Designing a minibinder for an ArsR family regulator

The target is an ArsR family transcriptional regulator from Haloferacales.

Target sequence: MNSAHGAVALLANSENRVAVLEVLQQGPIDRAAIQAETAVSSATLRRILTDFEARYWIVPQGDTCELTPLGAWAVEEFTNFLNMMQTCCELQQISNGCPETSCRSTFDV

Starting binder sequence: SREFLEEVRREYRENGARNAEEAYRILIGLAEAVGKESLRRLIEEYRRNFKMLQNIIMTFFEFHLP

Co-folded model of the target and the binder:
């Protein structure tokens, strides 16, 4: 837990984790279907789902897994974080035309 | 404020919550501090579910504190 530094770091550093959460938003789904939609390897998907289950963001339902209300809230919170970061980058671009990568150095969340 | 949230996290790490009522009180304070109605609705849905309230507290800290 401590080395991962929380949910924002976990999700911001992994397009695969975000993609899996987005698929789960559509309803209960099995591992094979998640793999088909995300193209994540079996080993990577197992690790991702284990991490989400440890946080109680998903729960198993027979052969499927499903977002809990907490998992749905977590996705919403991450989306809000991304929108805030995008706004910061857009404001910096308007004021001086700098590359997008400079926005994160001044962001305080 | 961030200082308030950090103090609540410190106290939670030291003392925890002993039951759903204590976890609920902690979460209501956090929800008021950040002003998020979605969090309040989530807390009320699980008001008597101690394990879920504990998971919500930990997820809250993961999103709102470094």

Every structure here, and every gain, loss or tie in binding, is a computed estimate rather than a measurement.

1. In the binder's third helix, E45 and Y46 rest on the target's P69. In its fourth, E62 forms a salt bridge with target R55 and lies against G6 and A7, while F63 nestles among target A7, V8, W57, A74, E77 and F78. Is predicted binding better after E45T+Y46G+E62L+F63Y, or not? It is far worse, and the starting design remains the parent. The model finds no convincing placement for the variant. Leucine cannot pair with arginine and glycine can loosen a helix, but the blame cannot be divided among simultaneous replacements.

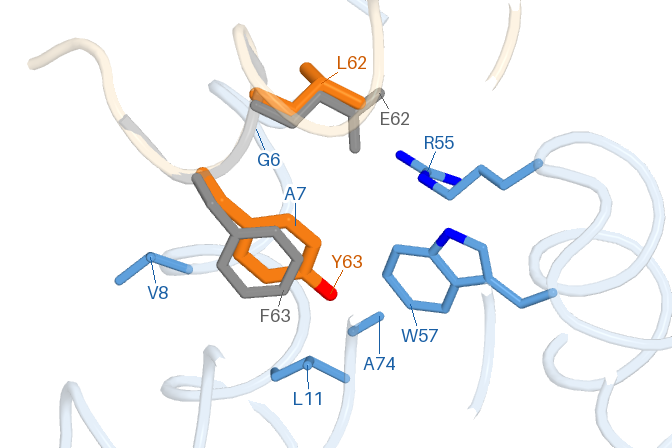
F63Y and E62L overlaid on the parent's pose near target A7, V8, R55 and W57, with old side chains in gray, new ones in orange and target residues in blue. Throughout, dashed lines are the polar contacts of just the one model drawn; the text follows the consensus of the predictions, so the two can differ.

2. Binder F60, in the fourth helix, only grazes the target's W73. Does F60Y weaken or strengthen the modelled grip? It weakens it greatly, leaving no reliable pose, and the parent stays. So faint a contact does not explain the loss. Perhaps the ring sits somewhere that cannot accommodate a hydroxyl.

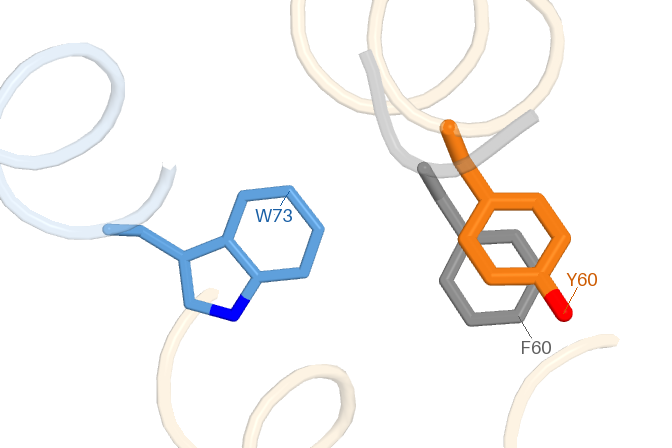
F60Y beside target W73.

3. Binder Y46 lies against target P69. If Y46F were the only difference from the parent, would predicted binding remain the same? No, it would fall sharply, so the tyrosine stays for now. The complex can no longer be modelled with confidence. Phenylalanine ought to suit a proline just as well, which suggests that a polar tip is useful here, although the parent shows no hydrogen bond from it to the target.

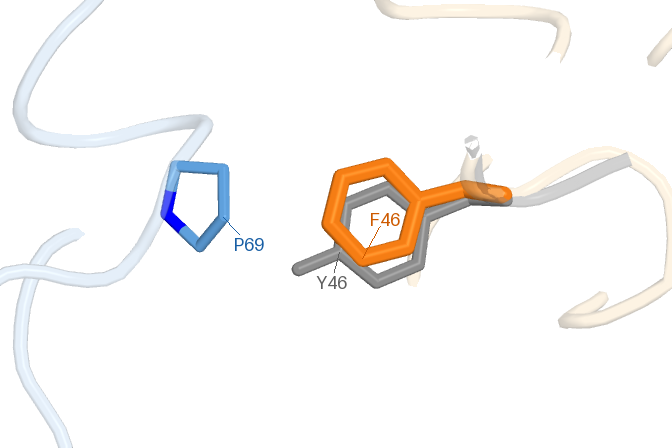
Y46F overlaid on the parent's pose beside target P69.

4. R2, in the binder's first helix, brushes target D108, and binder E45 leans on target P69. Could R2Y+E45D weaken the computed interaction? Yes, severely, and the pair is dropped. Neither new residue keeps a lasting contact with the target. Aspartate has a shorter reach than glutamate and is less at home in a helix, though the loss of arginine near an acidic residue could also contribute.

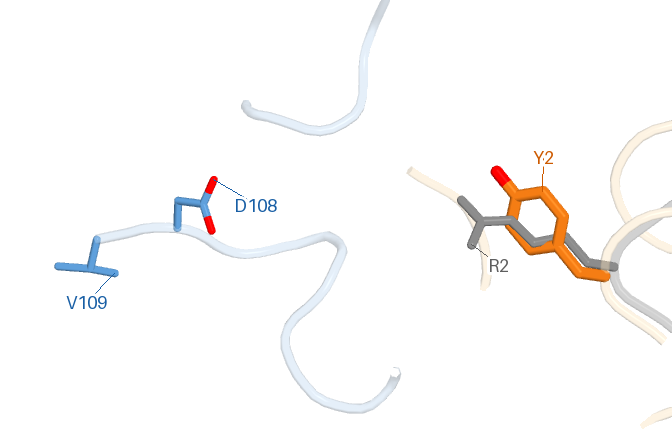
R2Y near target D108 and V109.

5. Two neighbors in the binder's third helix meet target W73, S38 through a hydrogen bond and L39 through nonpolar contact. Is binding expected to be better after S38I+L39I, or not? It is much worse, with no trustworthy pose, and the parent is unchanged. Isoleucine at 38 has no hydroxyl to offer, and adjacent side chains that branch close to the backbone may fit poorly against the tryptophan. Either replacement could be responsible.

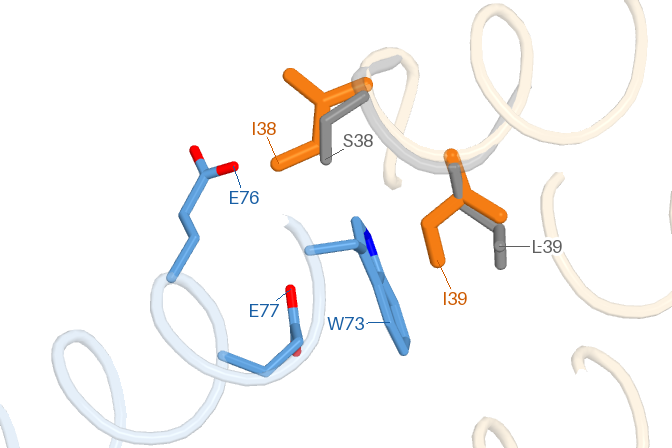
S38I and L39I overlaid on the parent's pose near target W73, E76 and E77.

6. Along the binder's fourth helix, N55 touches target Y56, M58 has no regular partner, E62 pairs with target R55, and F63 fills the hollow around target A7, A74 and F78. Does N55S+M58F+E62K+F63M loosen or tighten the predicted hold? It loosens it drastically, and none of these is kept. The binder has no dependable position on the target. Putting lysine opposite arginine is one plausible cause, and exchanging a rigid ring for a flexible chain is another.

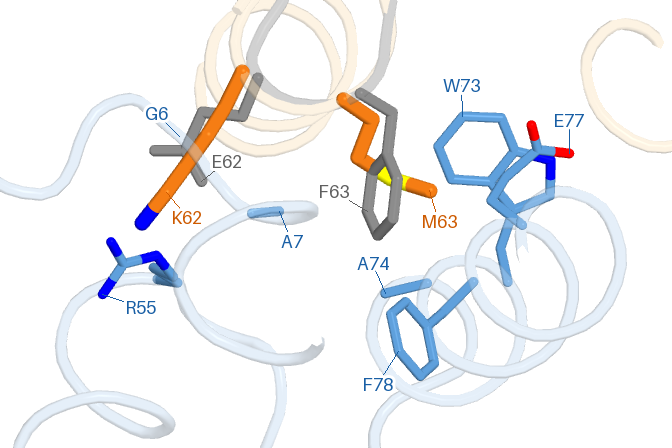
F63M and E62K overlaid on the parent's pose near target A7, R55, W73, A74 and F78.

7. Besides its salt bridge to target R55, binder E62 lies against target G6 and A7 and makes a backbone-to-backbone hydrogen bond with A7. With E62M as the only difference, would computed binding remain the same? No, it would drop steeply, and the glutamate stays. No credible pose emerges. Methionine has similar length and the same backbone groups, so the missing negative charge is the likeliest explanation. That also fits the earlier losses involving leucine and lysine here.

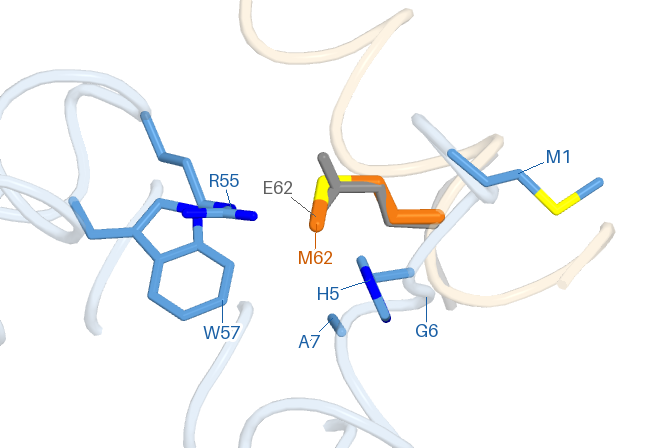
E62M near target G6, A7, R55 and W57.

8. Binder R2 skims target D108, and the loop residue K36 forms a salt bridge with target E77. Binder Y46 meets target P69, and M52, in the fourth helix, covers target Y56 and L70. Could R2S+K36R+Y46W+M52N weaken the modelled interaction? Yes, by a wide margin, so the parent stands. The variant cannot be placed with any certainty. Arginine preserves the charge at 36, but tryptophan may be too bulky at 46 and asparagine too polar for the patch under 52. These remain untested suspicions.

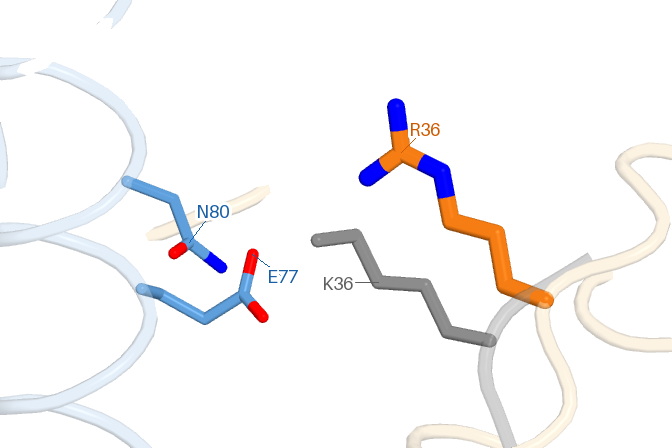
K36R overlaid on the parent's pose near target E77 and N80.

9. Binder N55 sits against the ring of target Y56. Is predicted binding better after N55H, or not? Better, yes, and this variant becomes the parent. H55 keeps the same partner, so the gain probably lies in the quality of the contact. Histidine remains polar while offering a broader, aromatic face to the tyrosine.

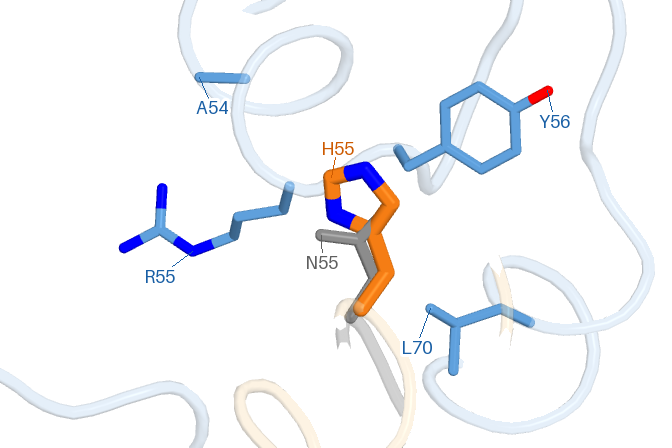
N55H near target A54, R55, Y56 and L70.

10. Binder Y46 still rests on target P69, while H64, late in the fourth helix, only just reaches target E77. Does Y46Q+H64Y weaken or strengthen the expected grip? It strengthens it, and both replacements join the parent. Q46 stays on P69, and Y64 hydrogen-bonds to E77. Binder K51 now meets target Y56, while binder K36 stops packing against E77 and F63 slips away from target V8. Glutamine retains a polar tip at 46, consistent with round 3, and tyrosine has more reach than histidine. Neither replacement can claim the gain alone.

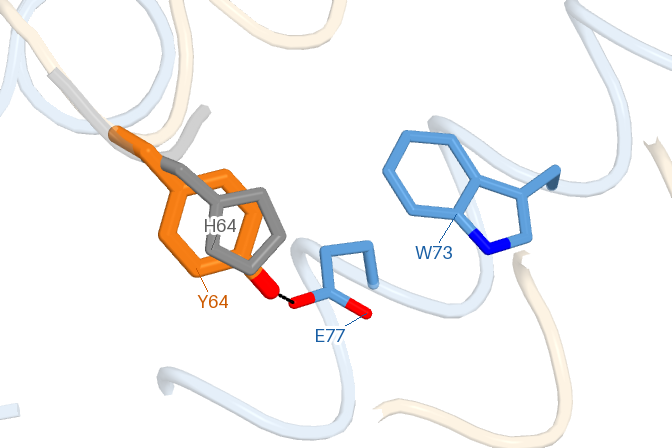
H64Y near target W73 and E77.

11. R9 and E11 in the binder's first helix, I43 in its third and N49 in a loop have no persistent contact with the target. If R9L+E11R+I43V+N49D were the only difference from the parent, would predicted binding remain the same? No, it would increase, and the whole set is carried forward. The new residues do not engage the target either, yet binder E62 now packs against target G6 and F63 regains target V8. The effect is presumably indirect, perhaps a small adjustment in how the binder presents its fourth helix.

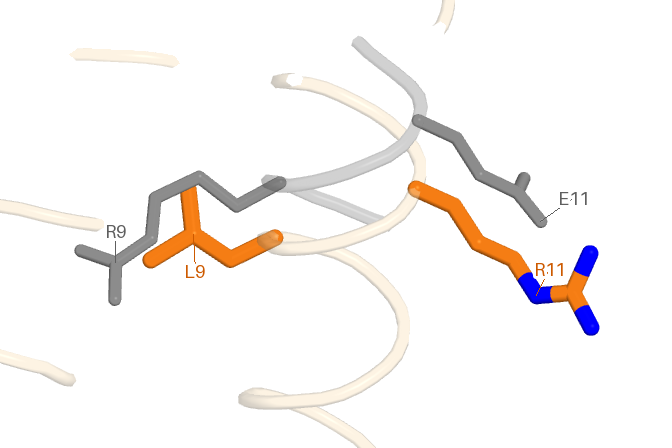
R9L and E11R, with no target residue near enough to be drawn.

12. Binder R2 now lightly touches target M1 and V109, and A33, in the second helix, also brushes V109. Binder L42 spans target P69, L70 and W73, and E62 holds target R55. Could R2S+A33E+L42D+E62M weaken the computed interaction? Yes, heavily, and the parent is retained. The binder adopts a different pose, in which none of the new residues holds on to the target. E62M was already damaging alone, and aspartate at 42 probably adds trouble by bringing a charge to a nonpolar surface.

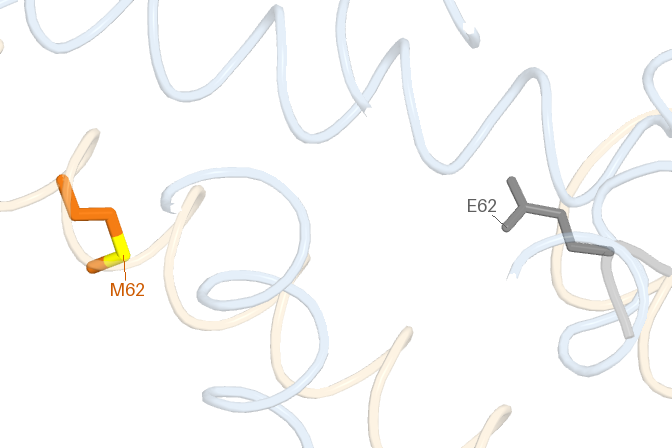
E62M with the parent overlaid on the variant's pose, and no target residue near enough to be drawn.

13. S1, at the very start of the binder, makes glancing contact with the target's terminal V109. Is modelled binding better after S1E, or not? It is worse, so the serine stays. E1 has no stable partner on the target. Repulsion from the acidic end of the target chain is possible, but the contacts alone do not account for the decline.

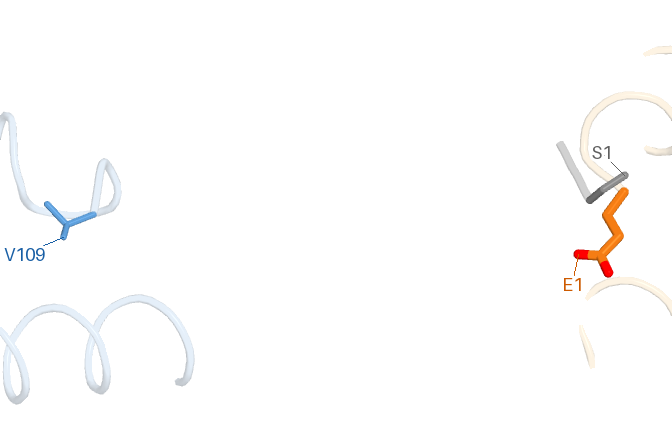
S1E near target V109.

14. Binder Y64 hydrogen-bonds to target E77 and lies against both E77 and V109. Does Y64F weaken or strengthen the predicted grip? Neither, the grip is essentially unchanged, and the parent keeps its tyrosine. F64 makes only light contact with target W73, E77 and F107. The hydrogen bond therefore seems dispensable, and the gain in round 10 may owe more to the larger ring or to Q46.

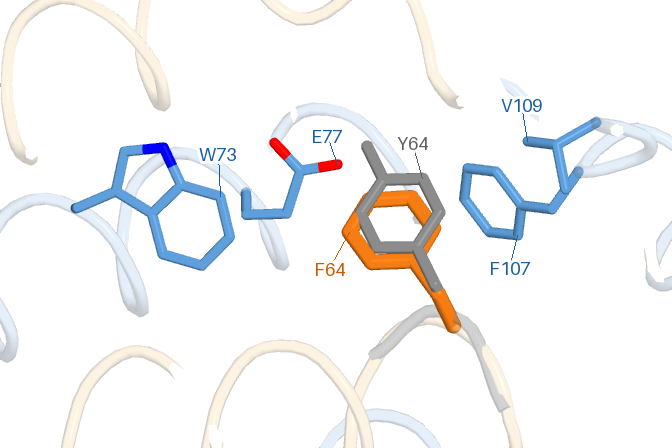
Y64F near target W73, E77, F107 and V109.

15. V34, in the binder's second helix, sits against target V109. With V34I as the only difference, would computed binding remain the same? Yes, about the same, and the valine is retained. I34 has no sustained contact with the target, which suggests that touching its tail from this position contributes little.

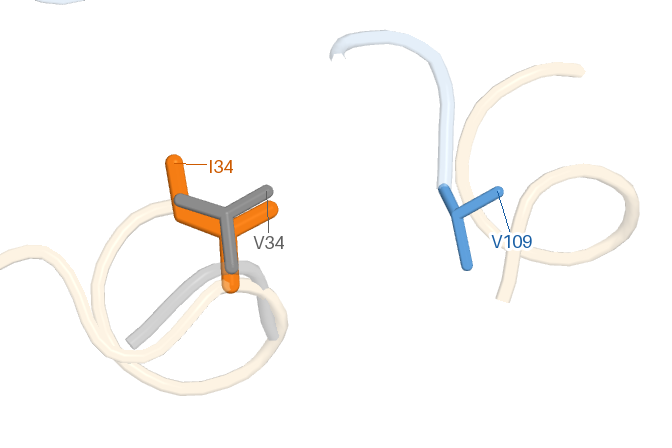
V34I near target V109.

16. Binder M52 stretches across target Y56 and L70. Could M52V weaken the predicted interaction? Unlikely; it should stay similar, and the parent keeps methionine. V52 still meets Y56 but no longer L70, while binder Q46 leaves target P69 and K51 leaves Y56. A smaller nonpolar side chain apparently suffices, and the lost contacts seem to carry little weight.

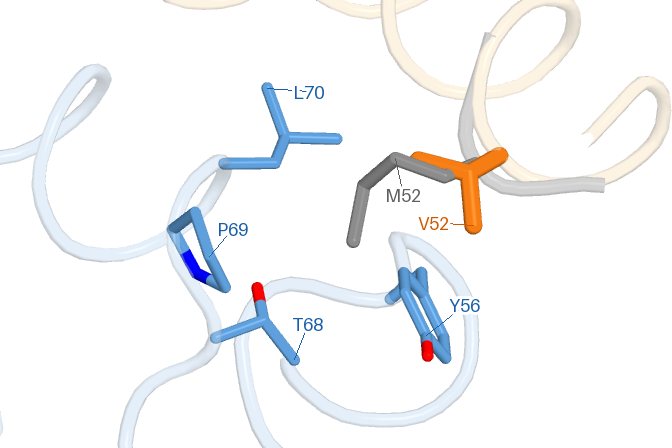
M52V near target Y56, T68, P69 and L70.

17. Binder E62 engages target G6, A7 and R55, and F63 is surrounded by target A7, V8, W73, A74, E77 and F78. Is binding expected to be better after E62Q+F63Q, or not? It is far worse, with no well-defined pose, and the parent stays. Glutamine keeps the shape of glutamate without its charge, and at 63 it puts an amide into a largely nonpolar hollow. Both probably hurt, though their effects are not separated.

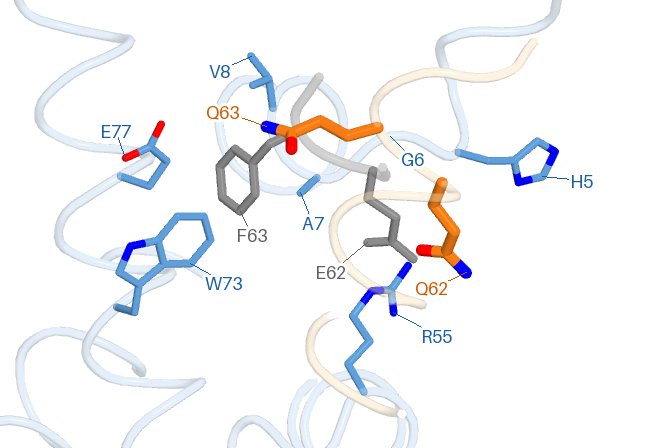
F63Q and E62Q overlaid on the parent's pose near target A7, V8, R55, W73 and E77.

The best design is the parent from round 11, carrying R9L+E11R+I43V+Y46Q+N49D+N55H+H64Y. It is predicted to bind far better than the starting design, with a confidently modelled interface.

Final binder sequence: SREFLEEVLRRYRENGARNAEEAYRILIGLAEAVGKESLRRLVEEQRRDFKMLQHIIMTFFEFYLP

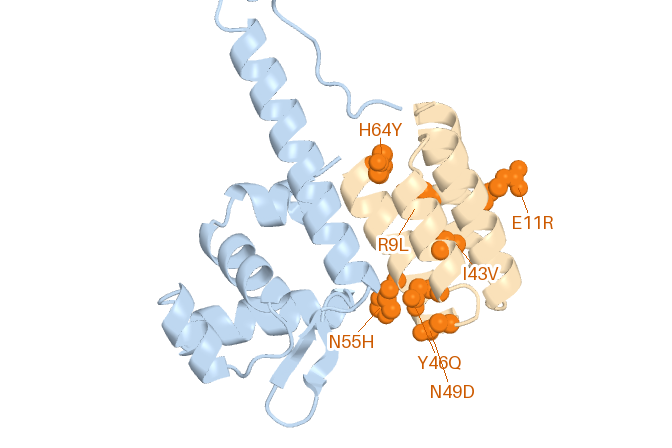
The whole final complex, with the target in pale blue, the binder in pale orange and the side chains that differ from the start as orange spheres.

What, then, does this target want? The predictions favor a binder whose third and fourth helices cover the nonpolar surface around target P69, L70 and W73. Binder L39, L42 and I56 supply aliphatic side chains there, while the small hydroxyl-bearing S38 and T59 hydrogen-bond to target W73 and W57, respectively. Binder E62 offers a negative charge to target R55, and K36 a positive one to target E77. F63 fills the hollow by target A7, V8, A74 and F78; phenylalanine looks well suited, although it is never replaced alone.

Around these, the predictions favor histidine at binder 55 against target Y56, methionine or valine at 52, a polar-tipped side chain such as glutamine at 46, and tyrosine or phenylalanine at 64. They argue against removing the charge at 62, tyrosine at 60, phenylalanine at 46 and glutamate at 1. Less firmly, because the evidence comes from combined replacements, they also discourage a charge at 42, a polar side chain at 63, and isoleucines together at 38 and 39.